The site on this target, a bacterial coenzyme Q-binding protein with a START domain, poses a problem of mixed chemistry. Its helices and loops present many aromatic and aliphatic side chains, interspersed with charged and polar groups. A binder has to cover the greasy surface without stranding the polar groups, which lose their water when buried.

Target sequence: MSEKIAVKGDWLVHADRAAVYAIISDFERMPEHFPRIAHAMKLLKREGQLLTLEAQAASFGKYFPKVKIKLEVELLPDRGYRCQTHNLSFNTRGDEELLLSDAPEGTRIEYTYYVALQYPLFLPLYAWLTRKLALPFWKHSFIDRLEEILNPQPR

Starting minibinder: SEEVRRQKRQAEEDFLAGARRLVRDAEAQLDRAANGEGTPDENADALLYYFQAGLMLMQSFARRYDAIQ

Predicted starting complex, target first:
Amino acid sequence: MSEKIAVKGDWLVHADRAAVYAIISDFERMPEHFPRIAHAMKLLKREGQLLTLEAQAASFGKYFPKVKIKLEVELLPDRGYRCQTHNLSFNTRGDEELLLSDAPEGTRIEYTYYVALQYPLFLPLYAWLTRKLALPFWKHSFIDRLEEILNPQPR
Amino acid sequence: SEEVRRQKRQAEEDFLAGARRLVRDAEAQLDRAANGEGTPDENADALLYYFQAGLMLMQSFARRYDAIQ
């Protein structure tokens, strides 16, 4: 079985595509840009547009060991990225694709997160939890934060 | 072996205790939000904690189901 369930987001950021790309493609600075997603990020290997990184998740509270996530990233210059993740602490895997396009008021972000689970009987429930809980967390911690970075409040 | 089975049982108990702590933290945040005291960041944390706990419970159930085959 090779089934994956797609969880999708579609958002607008009020900045031009090049500015959006410059932030989202800079994975090494993810802890600075998106502190609610990553506490630390270490680049392990770079081959052109292919990155291998290891992150520590910032959002799991004080009661868990630090959560380590390995990332394999394919940068798509000025268009977005594809990323494969392996959460080493909980042994979960995922694929994500983030694509940028121009829009009248800024940049459209088409985000797709493919969920996979070791036990496929739970895949629909996992996808549901991802849609209802994880995606809103991600929207707040990534998309809303990106808007703040690119359009800071004057006061 | 008996020692390996005991170690796995303890690890599973610790894993489930972790999931219960995440639920308690999420519930505490929801209580604050109901009183108008939560921030958007804290509310987002509660969502992630519920998500993670749910995932952990699914993994624990799957392991236990396999063990009784």

All structures and binding outcomes here come from computation, and none has been measured. Binder residues are given by position, while labels such as F60 always belong to the target. Each design is built on, and compared with, the best so far, called the incumbent.

## Design 1: position 51

The mutation is F to M at position 51, in the binder's second helix, where the ring rests against Y126, L129, T130, L133 and A134. The design is predicted to bind far more weakly, and the model cannot place it reliably. Methionine is also hydrophobic, but a flexible chain probably fills this helical patch less well than a broad, rigid ring.

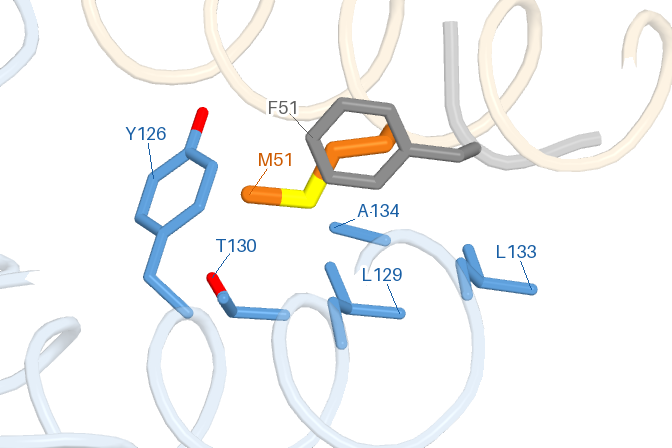
F to M at position 51 beside Y126, L129, T130, L133 and A134, with the old side chain gray, the new one orange and target residues blue. Throughout, dashed lines are the polar contacts of just the one model drawn; the text counts only contacts that most of the models share.

## Design 2: positions 40, 41, 58 and 63

This design combines P to Y at position 40, D to N at 41, M to Q at 58 and R to L at 63. The proline grazes H140, the aspartate pairs with R36 and hydrogen-bonds to H140, and the methionine lies on F122, L125, Y126 and L129. The arginine has no regular partner.

It ranks much lower, with no dependable binding geometry. Losing a salt bridge or putting an amide on a greasy patch could each contribute.

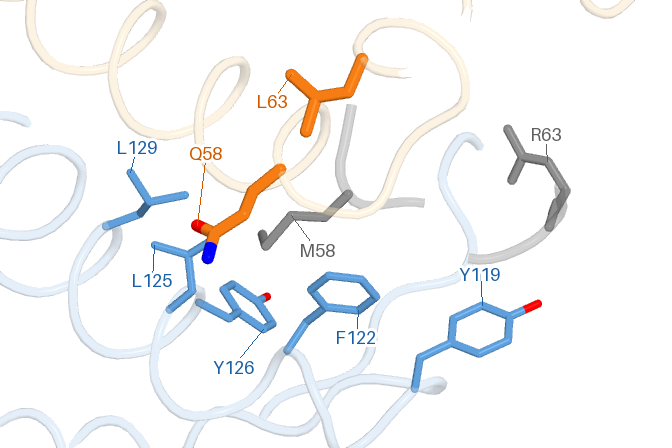
M to Q at 58 and R to L at 63, overlaid on the incumbent's pose near Y119, F122, L125, Y126 and L129.

## Design 3: position 66

D to N at position 66 alters a residue near the end of the second helix that only brushes Y119. Predicted binding is far worse. Asparagine brushes Y119 too, so the contacts do not explain the drop.

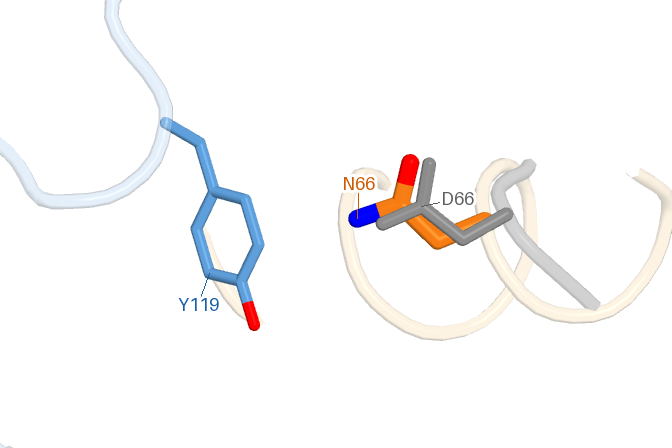
D to N at position 66 next to Y119.

## Design 4: positions 25, 45, 62 and 63

The mutations are D to K at position 25, D to H at 45, A to V at 62 and R to G at 63. Position 25, in the first helix, touches Y63, 45 forms a salt bridge with R36, 62 sits against Y119 and F122, and 63 is free of the target.

The result ranks far lower, and its placement is uncertain. One acid partner of R36 is gone, and valine and glycine both favor helices less than the residues they replace, so several causes are plausible.

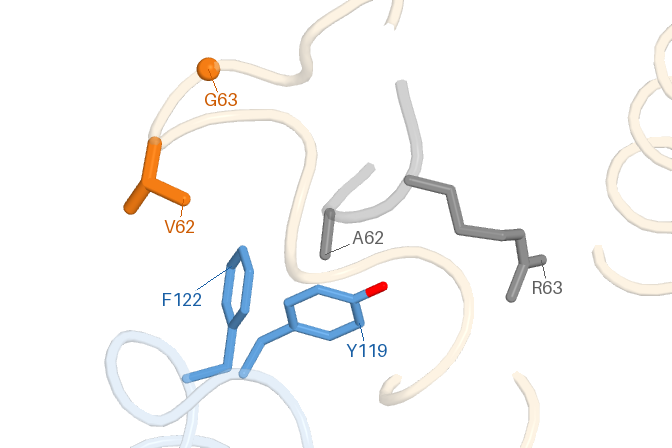
A to V at 62 and R to G at 63, overlaid on the incumbent's pose by Y119 and F122.

## Design 5: positions 49, 51, 55 and 58

Here Y to V at position 49 joins F to M at 51, L to Y at 55 and M to G at 58. The original residues cover F60 (49), the patch around L133 (51), Y126 (55) and the patch around L125 (58).

This design is predicted to bind much worse and has no trustworthy pose. The mutation at 51 is costly alone, so little can be concluded about its companions.

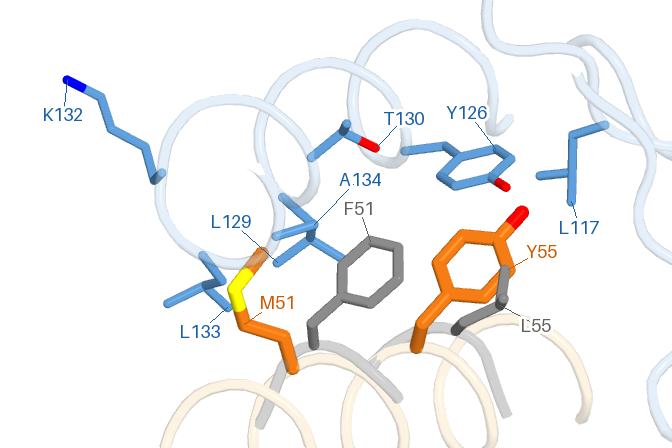
L to Y at 55 and F to M at 51, overlaid on the incumbent's pose near Y126, L129 and L133.

## Design 6: position 21

R to V at position 21 replaces a first-helix residue that leans on Y63. The design ranks lower. Valine still reaches Y63, but it may cover the ring less well, and it cannot offer arginine's attraction between a cation and an aromatic face.

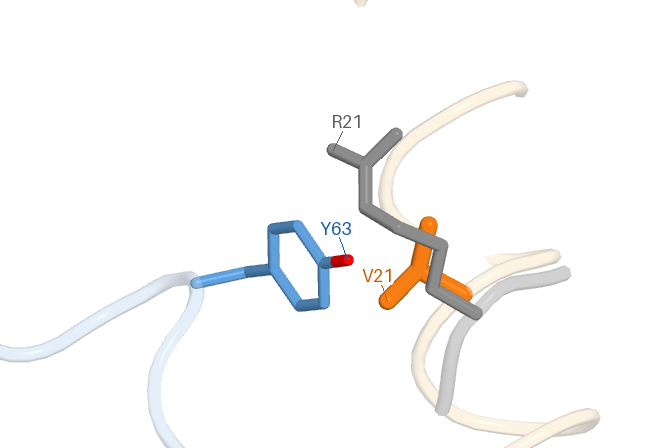
R to V at position 21 against Y63.

## Design 7: position 59

The mutation is Q to E at position 59, whose amide hydrogen-bonds to the backbone of F90. The model predicts weaker binding. Glutamate makes no lasting contact, and position 58 leaves L129 while position 50 picks up L133. A carboxylate cannot donate a hydrogen bond, which would matter if the partner is the loop's carbonyl oxygen.

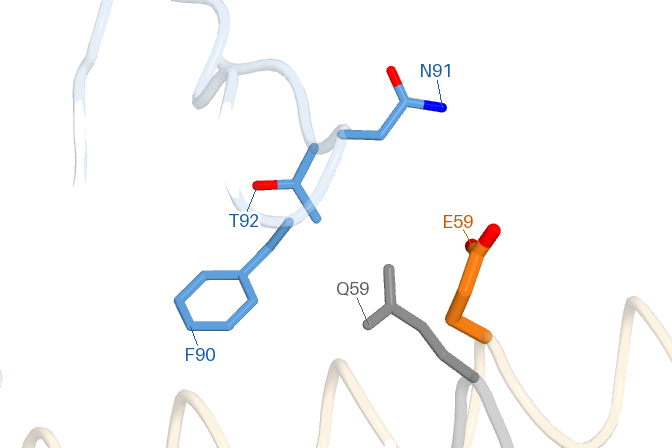
Q to E at position 59 near F90, N91 and T92.

## Design 8: position 56

M to L at position 56 changes a side chain nestled against F64 and F90. It ranks below the incumbent. Leucine touches the same rings, so the contacts give no clear reason, though unbranched methionine may adapt to them better.

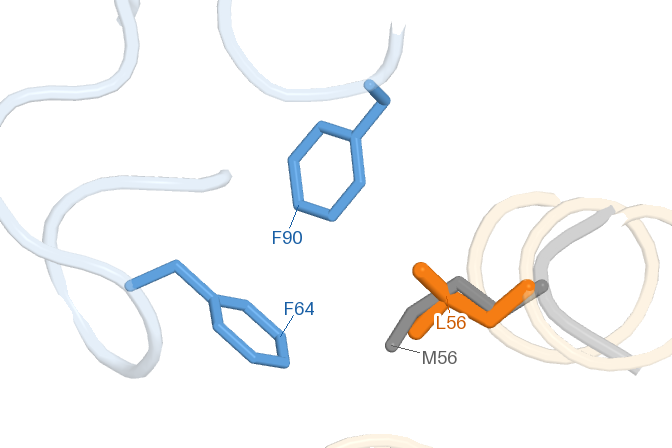
M to L at position 56 with F64 and F90.

## Design 9: positions 13, 25, 31 and 52

This set is E to R at position 13, D to R at 25, D to E at 31 and Q to L at 52. Positions 13 and 31 have no settled contacts, 25 meets Y63, and 52 lies against F60 and F90.

Binding is predicted to be far weaker, and no convincing complex emerges. Leucine might seem suited to those rings, but its effect cannot be separated from the two charge reversals.

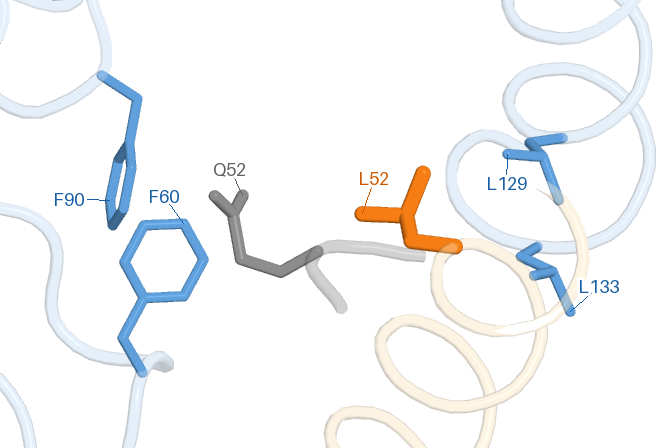
Q to L at position 52, overlaid on the incumbent's pose among F60, F90, L129 and L133.

## Design 10: positions 15, 41, 45 and 66

The design carries F to Y at position 15, D to E at 41, D to N at 45 and D to G at 66. Positions 15 and 66 skim F90 and Y119 respectively, both other aspartates pair with R36, and 41 also bonds to H140.

It ranks much lower, without a reliable pose. Lengthening one acid and neutralizing the other may upset the pairing with R36, although position 66 is sensitive by itself.

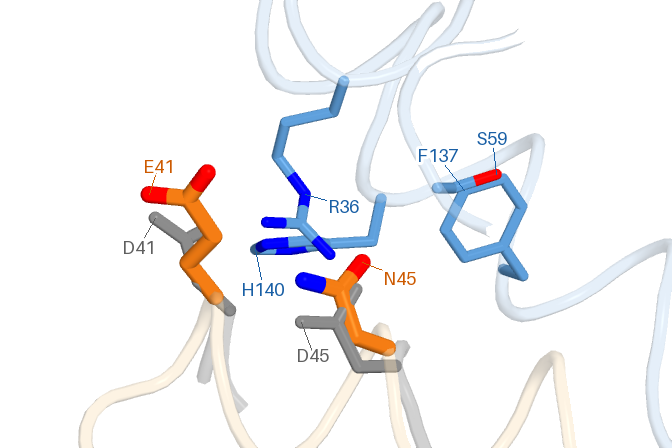
D to E at 41 and D to N at 45, overlaid on the incumbent's pose near R36, S59, F137 and H140.

## Design 11: position 59

Q to N at position 59 shortens the side chain that bonds to the F90 backbone. The design is predicted to bind worse. Asparagine only grazes F90, and position 48 loses F60. Together with the glutamate result, this suggests that both the amide and its reach matter.

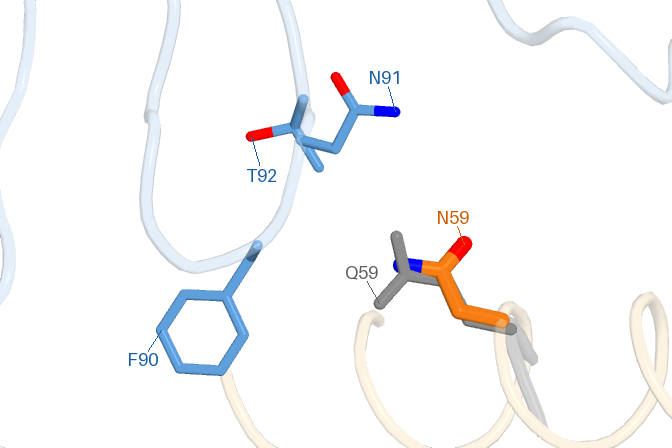
Q to N at position 59 beside F90, N91 and T92.

## Design 12: positions 29, 31, 35 and 47

The mutations are Q to L at position 29, D to E at 31, N to R at 35 and L to R at 47. Only the leucine at 47 consistently meets the target, at L133 and P136.

This design is predicted to bind more tightly and becomes the incumbent, carrying all four mutations forward. Arginine at 47 keeps both contacts and adds a hydrogen bond to the K132 backbone, while the other three make no stable contact. A greasy stem with a polar tip plausibly suits this spot, but no design isolates it.

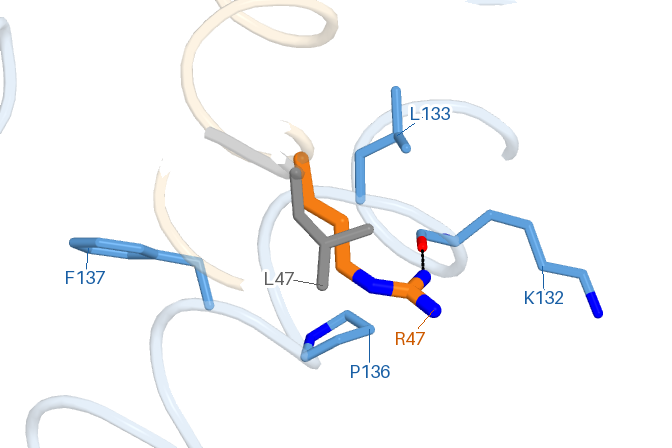
L to R at position 47 with K132, L133, P136 and F137.

## Design 13: positions 41, 44, 62 and 66

D to L at position 41 comes with A to E at 44, A to V at 62 and D to T at 66. In the incumbent, 41 engages R36 and H140, 44 tucks against F137 and H140, and 62 and 66 touch Y119, the latter with a hydrogen bond.

The design ranks far lower and cannot be placed with confidence. Leucine cannot form a salt bridge, and glutamate may crowd the space alanine occupies, but neither is tested alone.

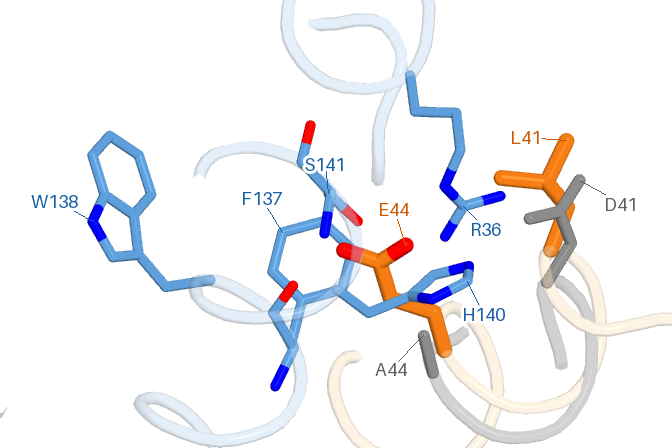
A to E at 44 and D to L at 41, overlaid on the incumbent's pose near R36, F137 and H140.

## Design 14: positions 40, 51, 54 and 59

This design has P to S at position 40, F to L at 51, G to M at 54 and Q to T at 59. The phenylalanine covers its patch from Y126 to A134, while 40, 54 and 59 lightly touch H140, L129 and the F90 region respectively.

Predicted binding is much weaker. Serine still skims H140, leucine retains the ring's partners, methionine settles on L129, and threonine loses contact. The result fits the earlier preferences at 51 and 59 without proving either responsible.

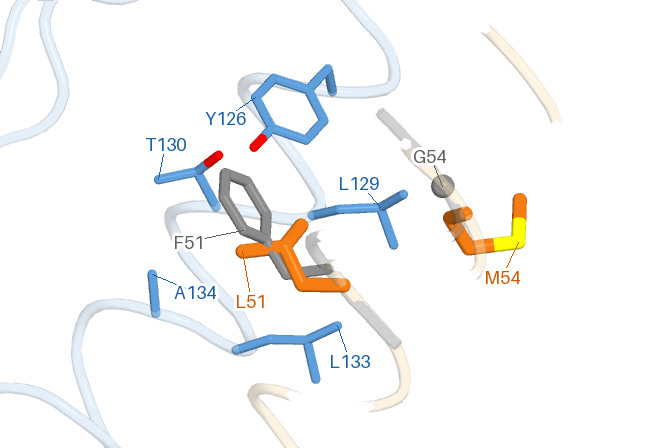
F to L at 51 and G to M at 54 facing Y126, L129, T130, L133 and A134.

## Design 15: position 55

L to R at position 55 replaces a side chain lying against T92 and Y126. The design is predicted to bind far more tightly and takes over as incumbent.

Arginine hydrogen-bonds to T92, on a target strand, and the binder shifts. Positions 12 and 15 gain L121, and 15 also gains F122. Meanwhile 21 leaves Y63, 22 leaves F64, and 41 loses its backbone hydrogen bond with R36. The gain probably reflects both a satisfied polar group and the first helix's new seating.

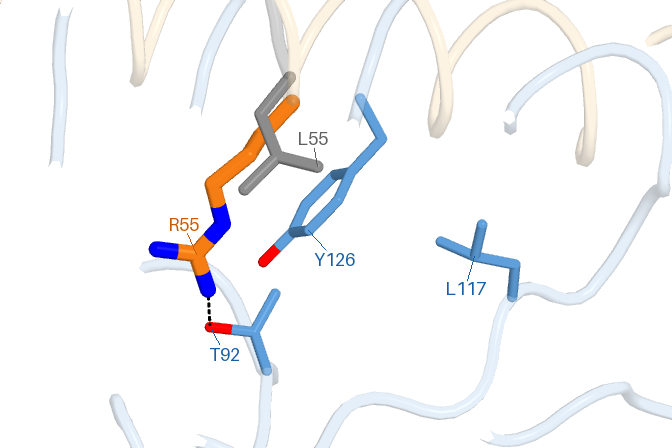
L to R at position 55 near T92, L117 and Y126.

## Design 16: position 48

L to R at position 48 alters the residue packed against F60 and F137. It ranks far lower. Arginine keeps both rings, touches S59 and bonds to the A58 backbone, but the binder moves again. The first helix gives up L121 and F122 for F64 and F90. The extra hydrogen bond apparently cannot repay that move and the cost of a charge in a hydrophobic spot.

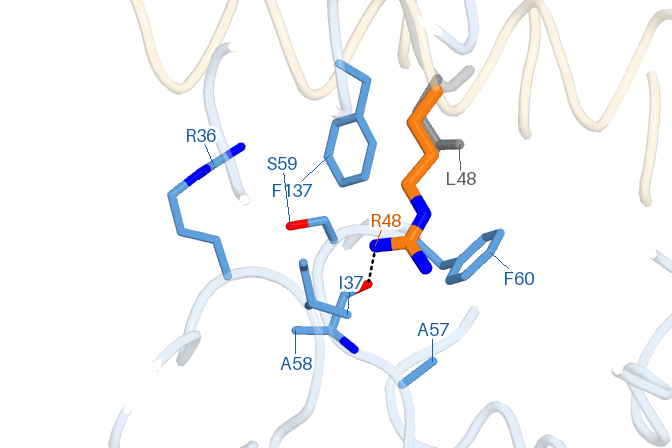
L to R at position 48 among A58, S59, F60 and F137.

## Design 17: positions 12, 26, 57 and 62

The mutations are E to N at position 12, A to S at 26, L to F at 57 and A to M at 62. Position 12 rests on L121 and 26 on W128, while 57 brushes L125 and 62 brushes Q118 and Y119.

The design is predicted to bind far worse. Methionine reaches L117, Y119 and F122, but the other three lose contact. The binder shifts, with position 15 abandoning L121, F122 and L125 for F90. As in design 16, displacement of the first helix may be the cost.

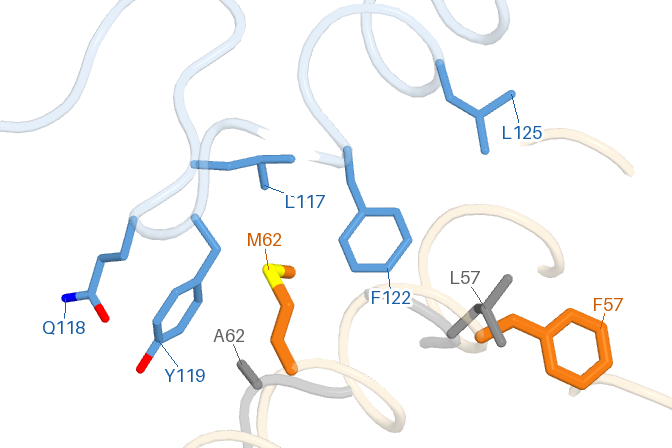
A to M at 62 and L to F at 57 near L117, Q118, Y119, F122 and L125.

## What the predictions favor

The best overall is design 15, which ranks far above the start and has a confidently modelled interface. It keeps L at 29, E at 31, R at 35, R at 47 and R at 55.

Final sequence: SEEVRRQKRQAEEDFLAGARRLVRDAEALLERAARGEGTPDENADARLYYFQAGRMLMQSFARRYDAIQ

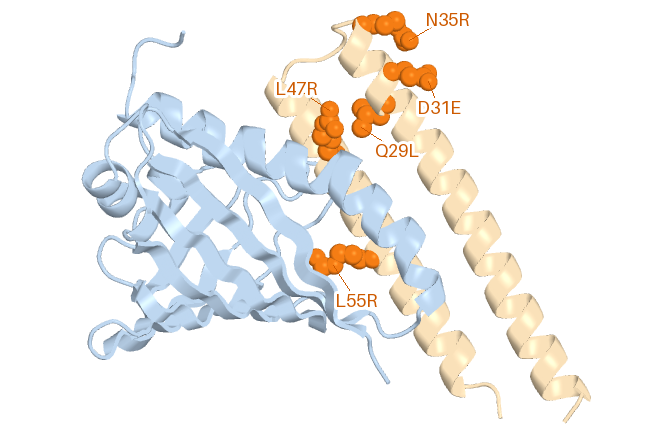
The final complex, with the target pale blue, the binder pale orange and side chains that differ from the start as orange spheres.

The predictions favor a hydrophobic center, with an aromatic ring at 51 against Y126, L129, L133 and A134, leucine at 48 against F60 and F137, and methionine at 56 against F64 and F90. Methionine at 58 and the first helix, notably positions 15 and 26, cover the stretch from L121 to W128, though these residues are never tested singly.

Around that center, the model prefers polar groups that reach specific partners: arginine at 55 for T92, glutamine at 59 for the F90 backbone, and aspartate at 66, which ends up bonded to Q118 and Y119. Arginine at 47 for the K132 backbone and aspartates at 41 and 45 for R36 are supported only by contacts and combined mutations.

The changes to avoid, on these predictions, are removing the ring at 51, putting arginine at 48, shortening or charging the amide at 59, and displacing the first helix from L121 and F122. Even conservative swaps at 56 and 66 rank lower, so similar chemistry is no guarantee of a similar fit.